Side-chain variants of a minibinder against ribonuclease P protein component 2

Target, ribonuclease P protein component 2: MRQVSSMEDKPKTLPASLRAKRRYIIFEVVSEKPIDYIELVGAIWRSFLDFLGELKTSELNFWLIKNLYDPKTQRGIIRCSPDQVEYVRAALSLIDQIGETRALIKVNSVTGTIKSAKKKYLGFTDLTDFEK

Starting minibinder, 79 residues: PSEEEFDELAREMAREVVDEYFDKGVPVIEMNKKAFKRAKDRHVEEYGEISDEDDPELFMKAVKHVEIFYRREKRRQAQ

This is the structural model for those sequences.
């Protein structure tokens, strides 16, 4: 039976919790050599494993948005749930090497919508992101 | 497909890849790619094309499970 209870059990009311709240973390990788998307995803998971262990890491989810990660500027956006933002920020702050390349990840801002995140991501060269 | 179905598929493919390639010395980054490719191919066989929104989600889950199984296997062999 589709292994999960059907949301169709109820006529037409969807709980607000089914409209998941999301947070978006805008970041930049500062490194001596380019860091590609695949390397970055792996490095973040390894950082989680190093500081939280396997059990807690297995419960975490994050999404490094692939089409918004620009390997030339190394800026990107990570999507996660609100209660996981602090875990993600911590994992990013602990990274000091990716592969054999020294790297530092700077978190520029955290937003509640993808539209706001894209605005900050695209307008990062404006003075507002640097001042805050 | 639900997040649970993506997670189950990613986990199964990651286990296969780590079991098959760990002792062959294949780098973990290559295992990440192999697990994702297997998961995507299996998804396409069962459901058809994967959406642009679901593709990166499947990738993230595949890498997650490869990294977990890889670390578990490294620990096991160090004992």
């Amino acid at each position: 039976m589709r292994q999960v209870s059907s949301m169709e059990d109820k006529p037409k009311t969807l709980p607000a919790s089914l409209r998941a709240k999301r947070r978006y973390i805008i970041f930049e990788v500062v490194s001596e050599k380019p860091i590609d998307y695949i390397e970055l995803v792996g490095a973040i998971w390894r950082s989680f494993l190093d500081f939280l262990g396997e059990l807690k890491t297995s419960e975490l989810n994050f999404w490094l948005i692939k089409n918004l990660y620009d390997p030339k500027t190394q800026r990107g956006i990570i999507r996660c749930s609100p209660d996981q933002v602090e875990y993600v920020r911590a994992a990013l702050s602990l990274i000091d090497q990716i592969g054999e390349t020294r790297a530092l990840i700077k978190v520029n801002s955290v937003t509640g919508t993808i539209k706001s995140a894209k605005k900050k991501y695209l307008g990062f060269t404006d003075l507002t992101d640097f001042e805050k | 497909p639900s997040e649970e179905e993506f997670d189950e598929l990613a986990r199964e493919m990651a286990r296969e890849v780590v079991d098959e390639y760990f002792d062959k010395g294949v780098p973990v980054i290559e295992m990440n790619k192999k697990a994702f490719k297997r998961a995507k191919d299996r998804h396409v066989e069962e459901y058809g094309e994967i959406s642009d929104e679901d593709d990166p989600e499947l990738f993230m889950k595949a890498v997650k499970h490869v990294e977990i199984f890889y670390r578990r296997e490294k620990r096991r062999q160090a004992q």

The site ran along a target helix bearing the nonpolar Y37, I38, V41, W45 and L49, and extended to a strand bearing target F62 and W63. Around it lay the target's acidic D36, E39, D50 and E54 and basic R46 and K66. The binder covered it mainly with helix 3, assisted by helix 2. Every structure and effect described here came from computational prediction, not measurement. Below, target residues are labelled as such and all others belong to the binder. Each variant was compared with its parent, the best design up to that point.

F59Q+M60V+R72K+R75Y was a much poorer predicted binder than the starting design. In the parent, F59 and M60 covered the nonpolar patch around target V41, while R72 and R75 formed salt bridges with target E54. The variant, altered at both ends of this stretch of helix 3, could not be placed reliably, and no single change could be blamed.

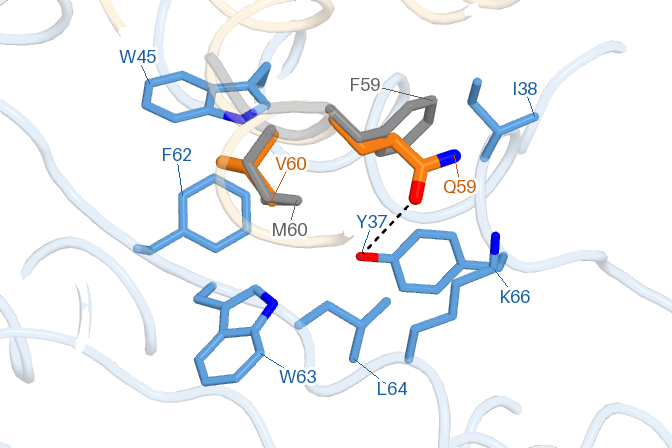
M60V and F59Q near target Y37, I38, W45 and W63, with old side chains gray, new ones orange and target residues blue. The close-ups each come from a single predicted structure, whose polar contacts are dashed; the text goes by what most predictions agree on, which may be fewer bonds.

E5Q+E53I was predicted to impair binding. E5 in helix 1 had no consistent target contact, and loop residue E53 only grazed target W63. These sparse contacts explained neither the decline nor the variant's uncertain placement.

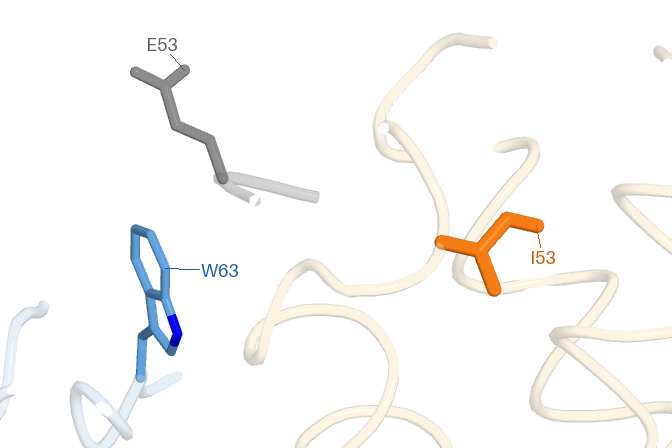
E53I beside target W63, with the variant superimposed on the parent's pose.

I68W+R72K was predicted to bind far more weakly. I68 had rested against target E54 and S58, next to the salt bridge from R72 to target E54. No dependable complex emerged, but the bulky indole may have crowded this spot, or the shorter lysine may have paired less well.

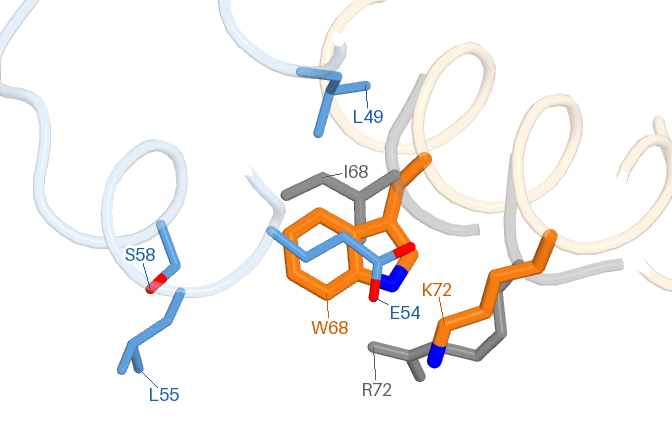
I68W and R72K with target L49, E54, L55 and S58.

E67W+I68K greatly underperformed in silico. E67 had lain against target W45 and formed a salt bridge with target R46, a pairing tryptophan cannot make, and lysine put a charge in place of the nonpolar I68. Either could have contributed, and the binding mode was unresolved.

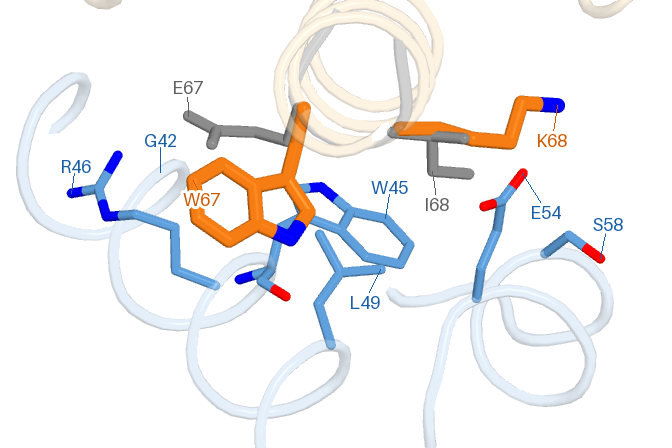
E67W and I68K overlaid on the parent's pose, with target W45, R46, E54 and S58.

V28E+K33I+E53P+K61L was computed to be strongly unfavorable. K33 had leaned on target I38 and K61 had hydrogen-bonded to target N61, whereas V28 and E53 hardly reached the target. Leucine cannot make that hydrogen bond, but without a trustworthy placement the cause remained open.

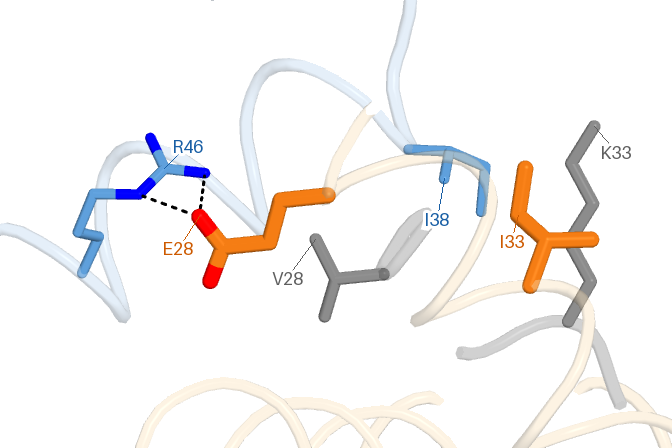
V28E and K33I with target I38 and R46.

K64W+I68F was predicted to impair binding severely. K64 had stretched along target W45 and donated hydrogen bonds to the backbone of target S58 and L60. The variant had no well-defined position, perhaps because two rigid aromatic groups fitted poorly where smaller aliphatic side chains had been.

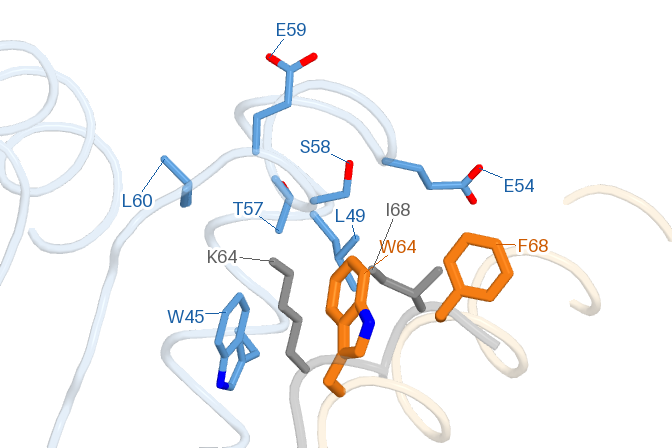
K64W and I68F with target W45, E54, S58 and L60.

I29V+E67Y gave a much poorer predicted binder. Valine shortened a helix 2 side chain that had touched target I38 and E39, and tyrosine removed the charge facing target R46. The modelled complex was unreliable. A second decline involving E67 suggested that its acid mattered, although neither variant isolated it.

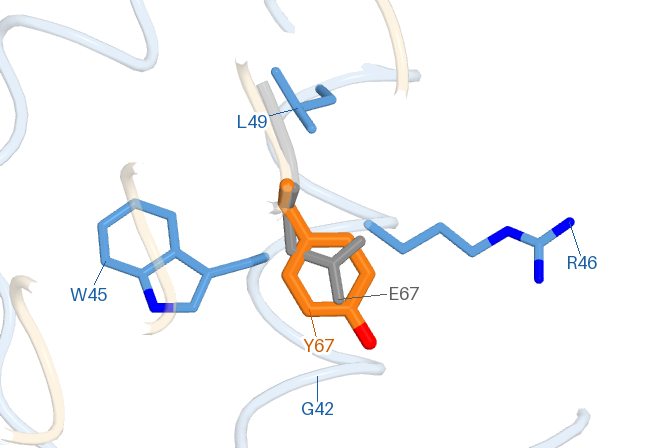
E67Y with target G42, W45, R46 and L49.

F36V+E53D+E57F+R71H was predicted to bind more tightly and became the parent. F57 settled against target W63, which glutamate had only brushed, and D53 reached target S6. H71 kept the contact with target L49 but gave up the salt bridge to target D50, while position 36 still had no steady partner. Elsewhere, N32 met target I38 and K64 hydrogen-bonded to target N61, but V63 left target W45 and R75 lost its bridge to target E54. The new aromatic contact was a plausible source of the gain, though the four changes were not separated.

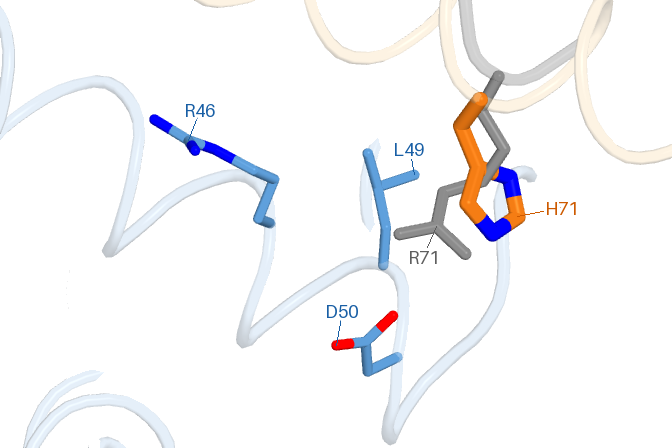
R71H with target R46, L49 and D50.

E3Q underperformed the new parent in silico. Neither side chain at this helix 1 position made a lasting target contact, so the interface offered no explanation.

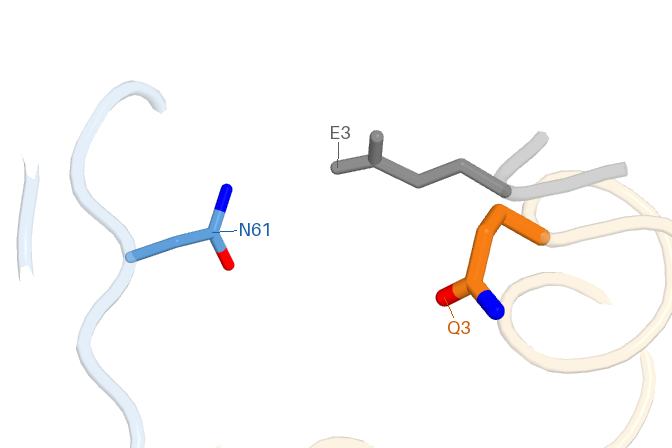
E3Q shown with target N61.

F59D was predicted to improve binding greatly and was carried forward. Phenylalanine had lain against target Y37, I38 and V41; aspartate kept the first two contacts and added a salt bridge to target K66. That lysine also gained a bridge from D55 and a contact from P56, while K33 paired with target D36. In exchange, I29 and N32 left target I38, and K64 lost its hydrogen bond to target L60. Despite its nonpolar neighbors, position 59 apparently suited a small acid able to reach the lysine at the edge of the patch.

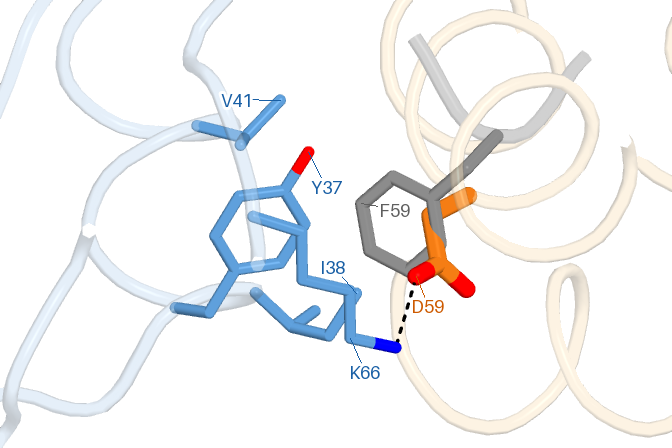
F59D with target Y37, I38, V41 and K66.

K33Y left predicted binding essentially unchanged and was not kept. Salt bridges to target D36 and E39 gave way to a hydrogen bond with target D36 and packing against target I38, which I29 also touched again. The two sets of interactions seemed to be of similar value.

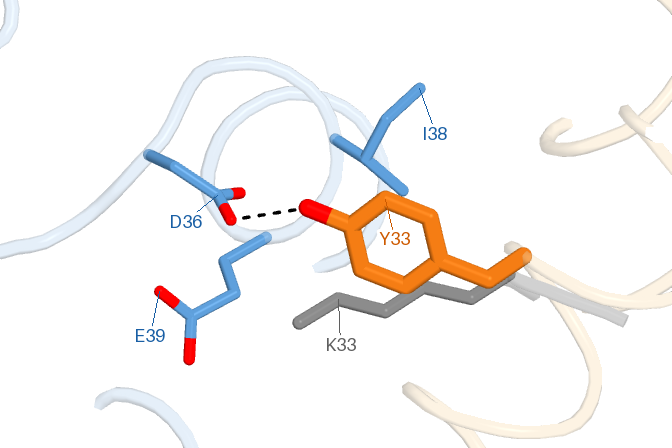
K33Y with target D36, I38 and E39.

K64R+E67M+Y70E+H71Q was computed to be highly unfavorable. R64 added a hydrogen bond to the backbone of target S58, M67 lay across target G42, W45 and R46, E70 paired with target R46, and Q71 stayed on target L49. K74 came close to the like-charged target R46, a possible penalty, but the contacts otherwise did little to explain so large a drop.

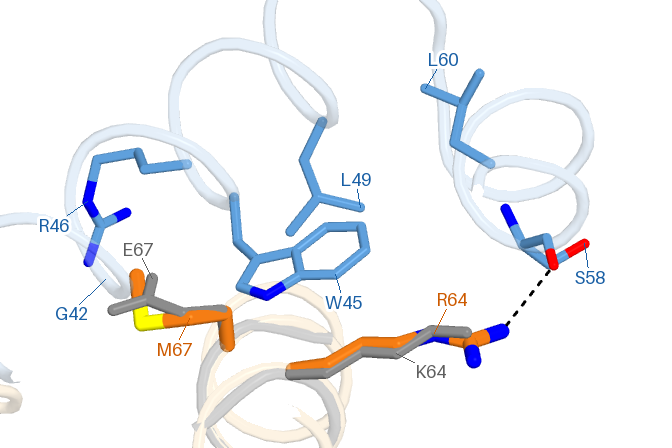
E67M and K64R with target G42, W45, R46 and S58.

I29H was neutral in silico, and the parent was retained. Isoleucine had rested on target E39, whereas histidine only skimmed target E39 and G99, suggesting that the original contact contributed little.

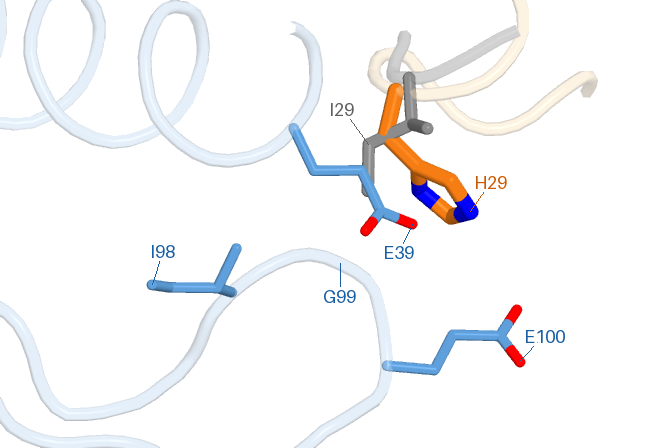
I29H with target E39, I98, G99 and E100.

D55L+D59P was predicted to bind much more weakly. Both acids that had paired with target K66 were removed, and proline may also have distorted helix 3. No credible arrangement was obtained to distinguish these effects.

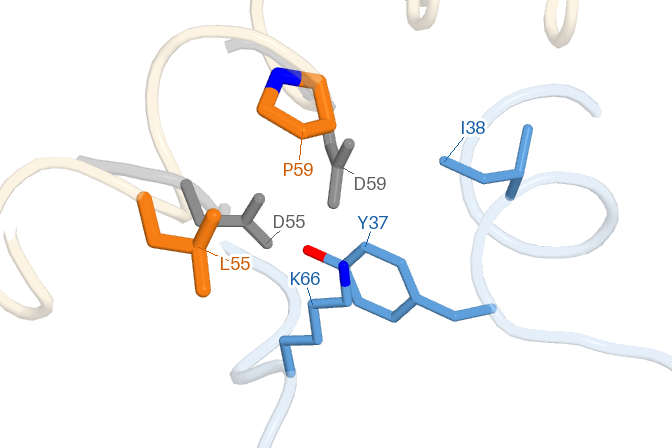
D59P and D55L superimposed on the parent's pose, with target Y37, I38 and K66.

E67P was a far poorer predicted binder. Glutamate had sat against target G42 and W45, and the variant could not be positioned with confidence. Proline lacks the backbone hydrogen needed within a helix, so the result may reflect damage to helix 3 as well as loss of the acid.

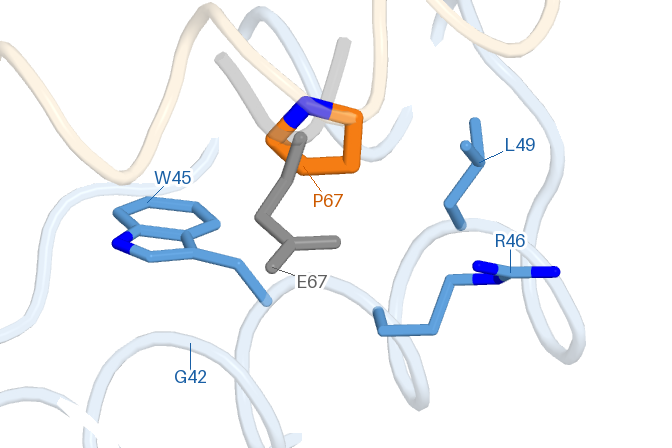
E67P with target G42, W45, R46 and L49.

I29D+K64R outperformed the parent in silico and replaced it. Position 29 traded its contact with target E39 for a salt bridge to target R46. R64 stayed against target W45 and added a hydrogen bond to the backbone of target S58, consistent with arginine's longer reach. Either change could have helped; K64R had also appeared in an unfavorable combination and was never tested alone.

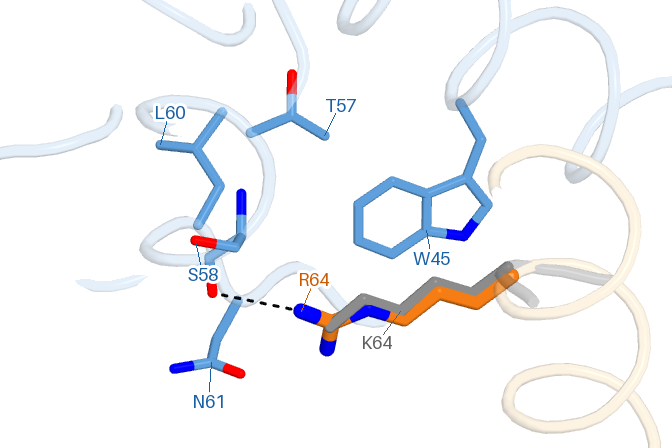
K64R with target W45, T57, S58, L60 and N61.

R64A+R72V was predicted to weaken binding sharply. Alanine could not reproduce the reach of R64 over target W45 to target S58, nor valine the salt bridge from R72 to target E54. Losing one or both probably mattered, although the variant's placement was uncertain.

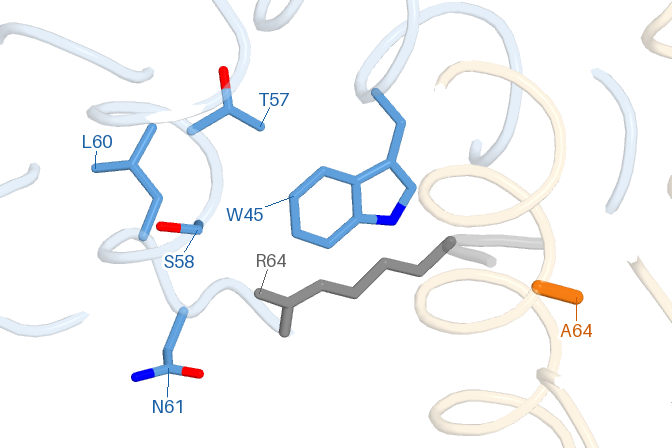
R64A overlaid on the parent's pose, with target W45, S58 and L60.

H71R made no appreciable difference to predicted binding and was not adopted. Arginine retained the contact with target L49, hydrogen-bonded to its backbone and restored the salt bridge to target D50. The cost of desolvating and ordering a flexible side chain may have offset these additions.

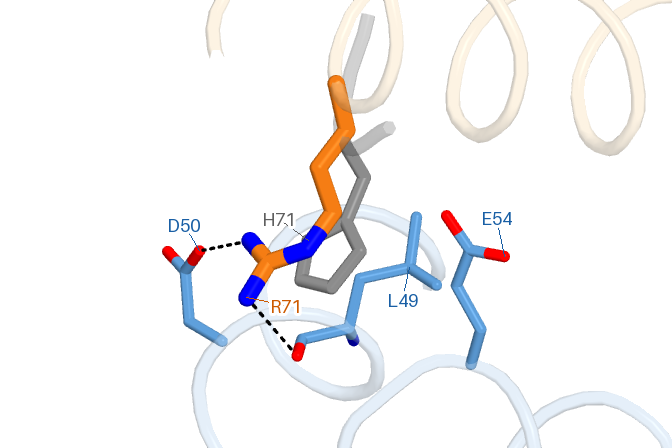
H71R with target L49, D50 and E54.

D55Y+R64K+E67K+I68V underperformed by a wide margin in silico. In the parent, D55 and E67 paired with target K66 and R46, respectively, R64 bonded to the backbone of target S58, and I68 touched target L49. No reliable complex was found. Removing both acids and placing a lysine near target R46 was a plausible cause, though the shorter side chains at 64 and 68 may have contributed.

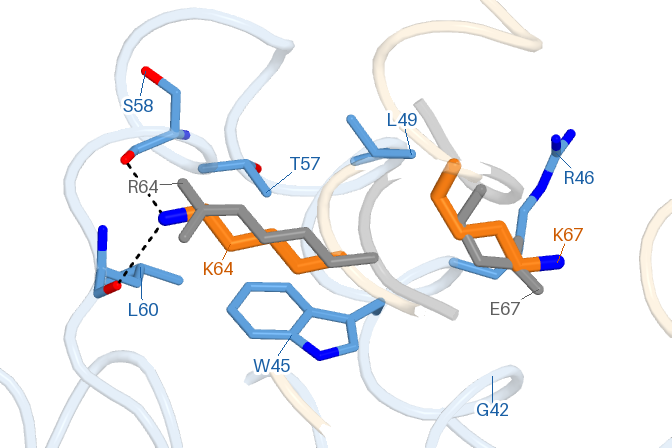
E67K and R64K with target W45, R46, S58 and L60.

The best design, a far better predicted binder than the start, carried I29D+F36V+E53D+E57F+F59D+K64R+R71H: PSEEEFDELAREMAREVVDEYFDKGVPVDEMNKKAVKRAKDRHVEEYGEISDDDDPFLDMKAVRHVEIFYHREKRRQAQ

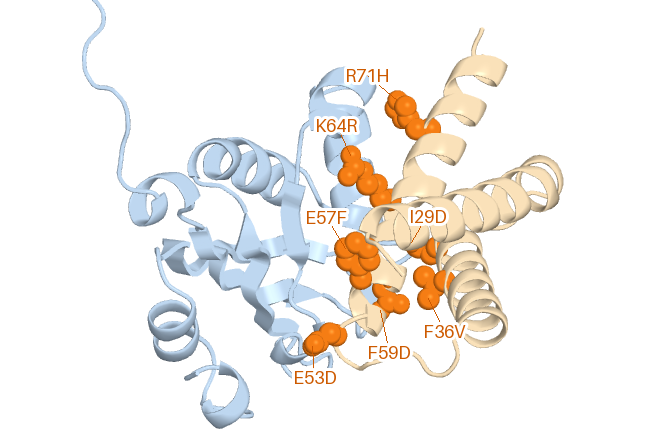
The final complex, with the target pale blue, the binder pale orange and side chains that differ from the start as orange spheres.

Overall, the predictions favored a helix that covered the target's nonpolar patch and matched the charges around it. P56 and F57 met target W63, M60 and V63 covered target V41, and I68 and H71 met target L49. The clearest preference was for aspartate at 59, which joined D55 in pairing with target K66. Evidence from combined changes also favored a long basic side chain at 64 across target W45, acids at 29 and 67 facing target R46, and arginine at 72 facing target E54. Position 33 accepted lysine or tyrosine, and position 71 histidine or arginine. The predictions disfavored proline at 67, as well as combinations that put proline at 59, placed aromatic side chains at 64, 67 or 68, or removed the acids facing target R46 and K66.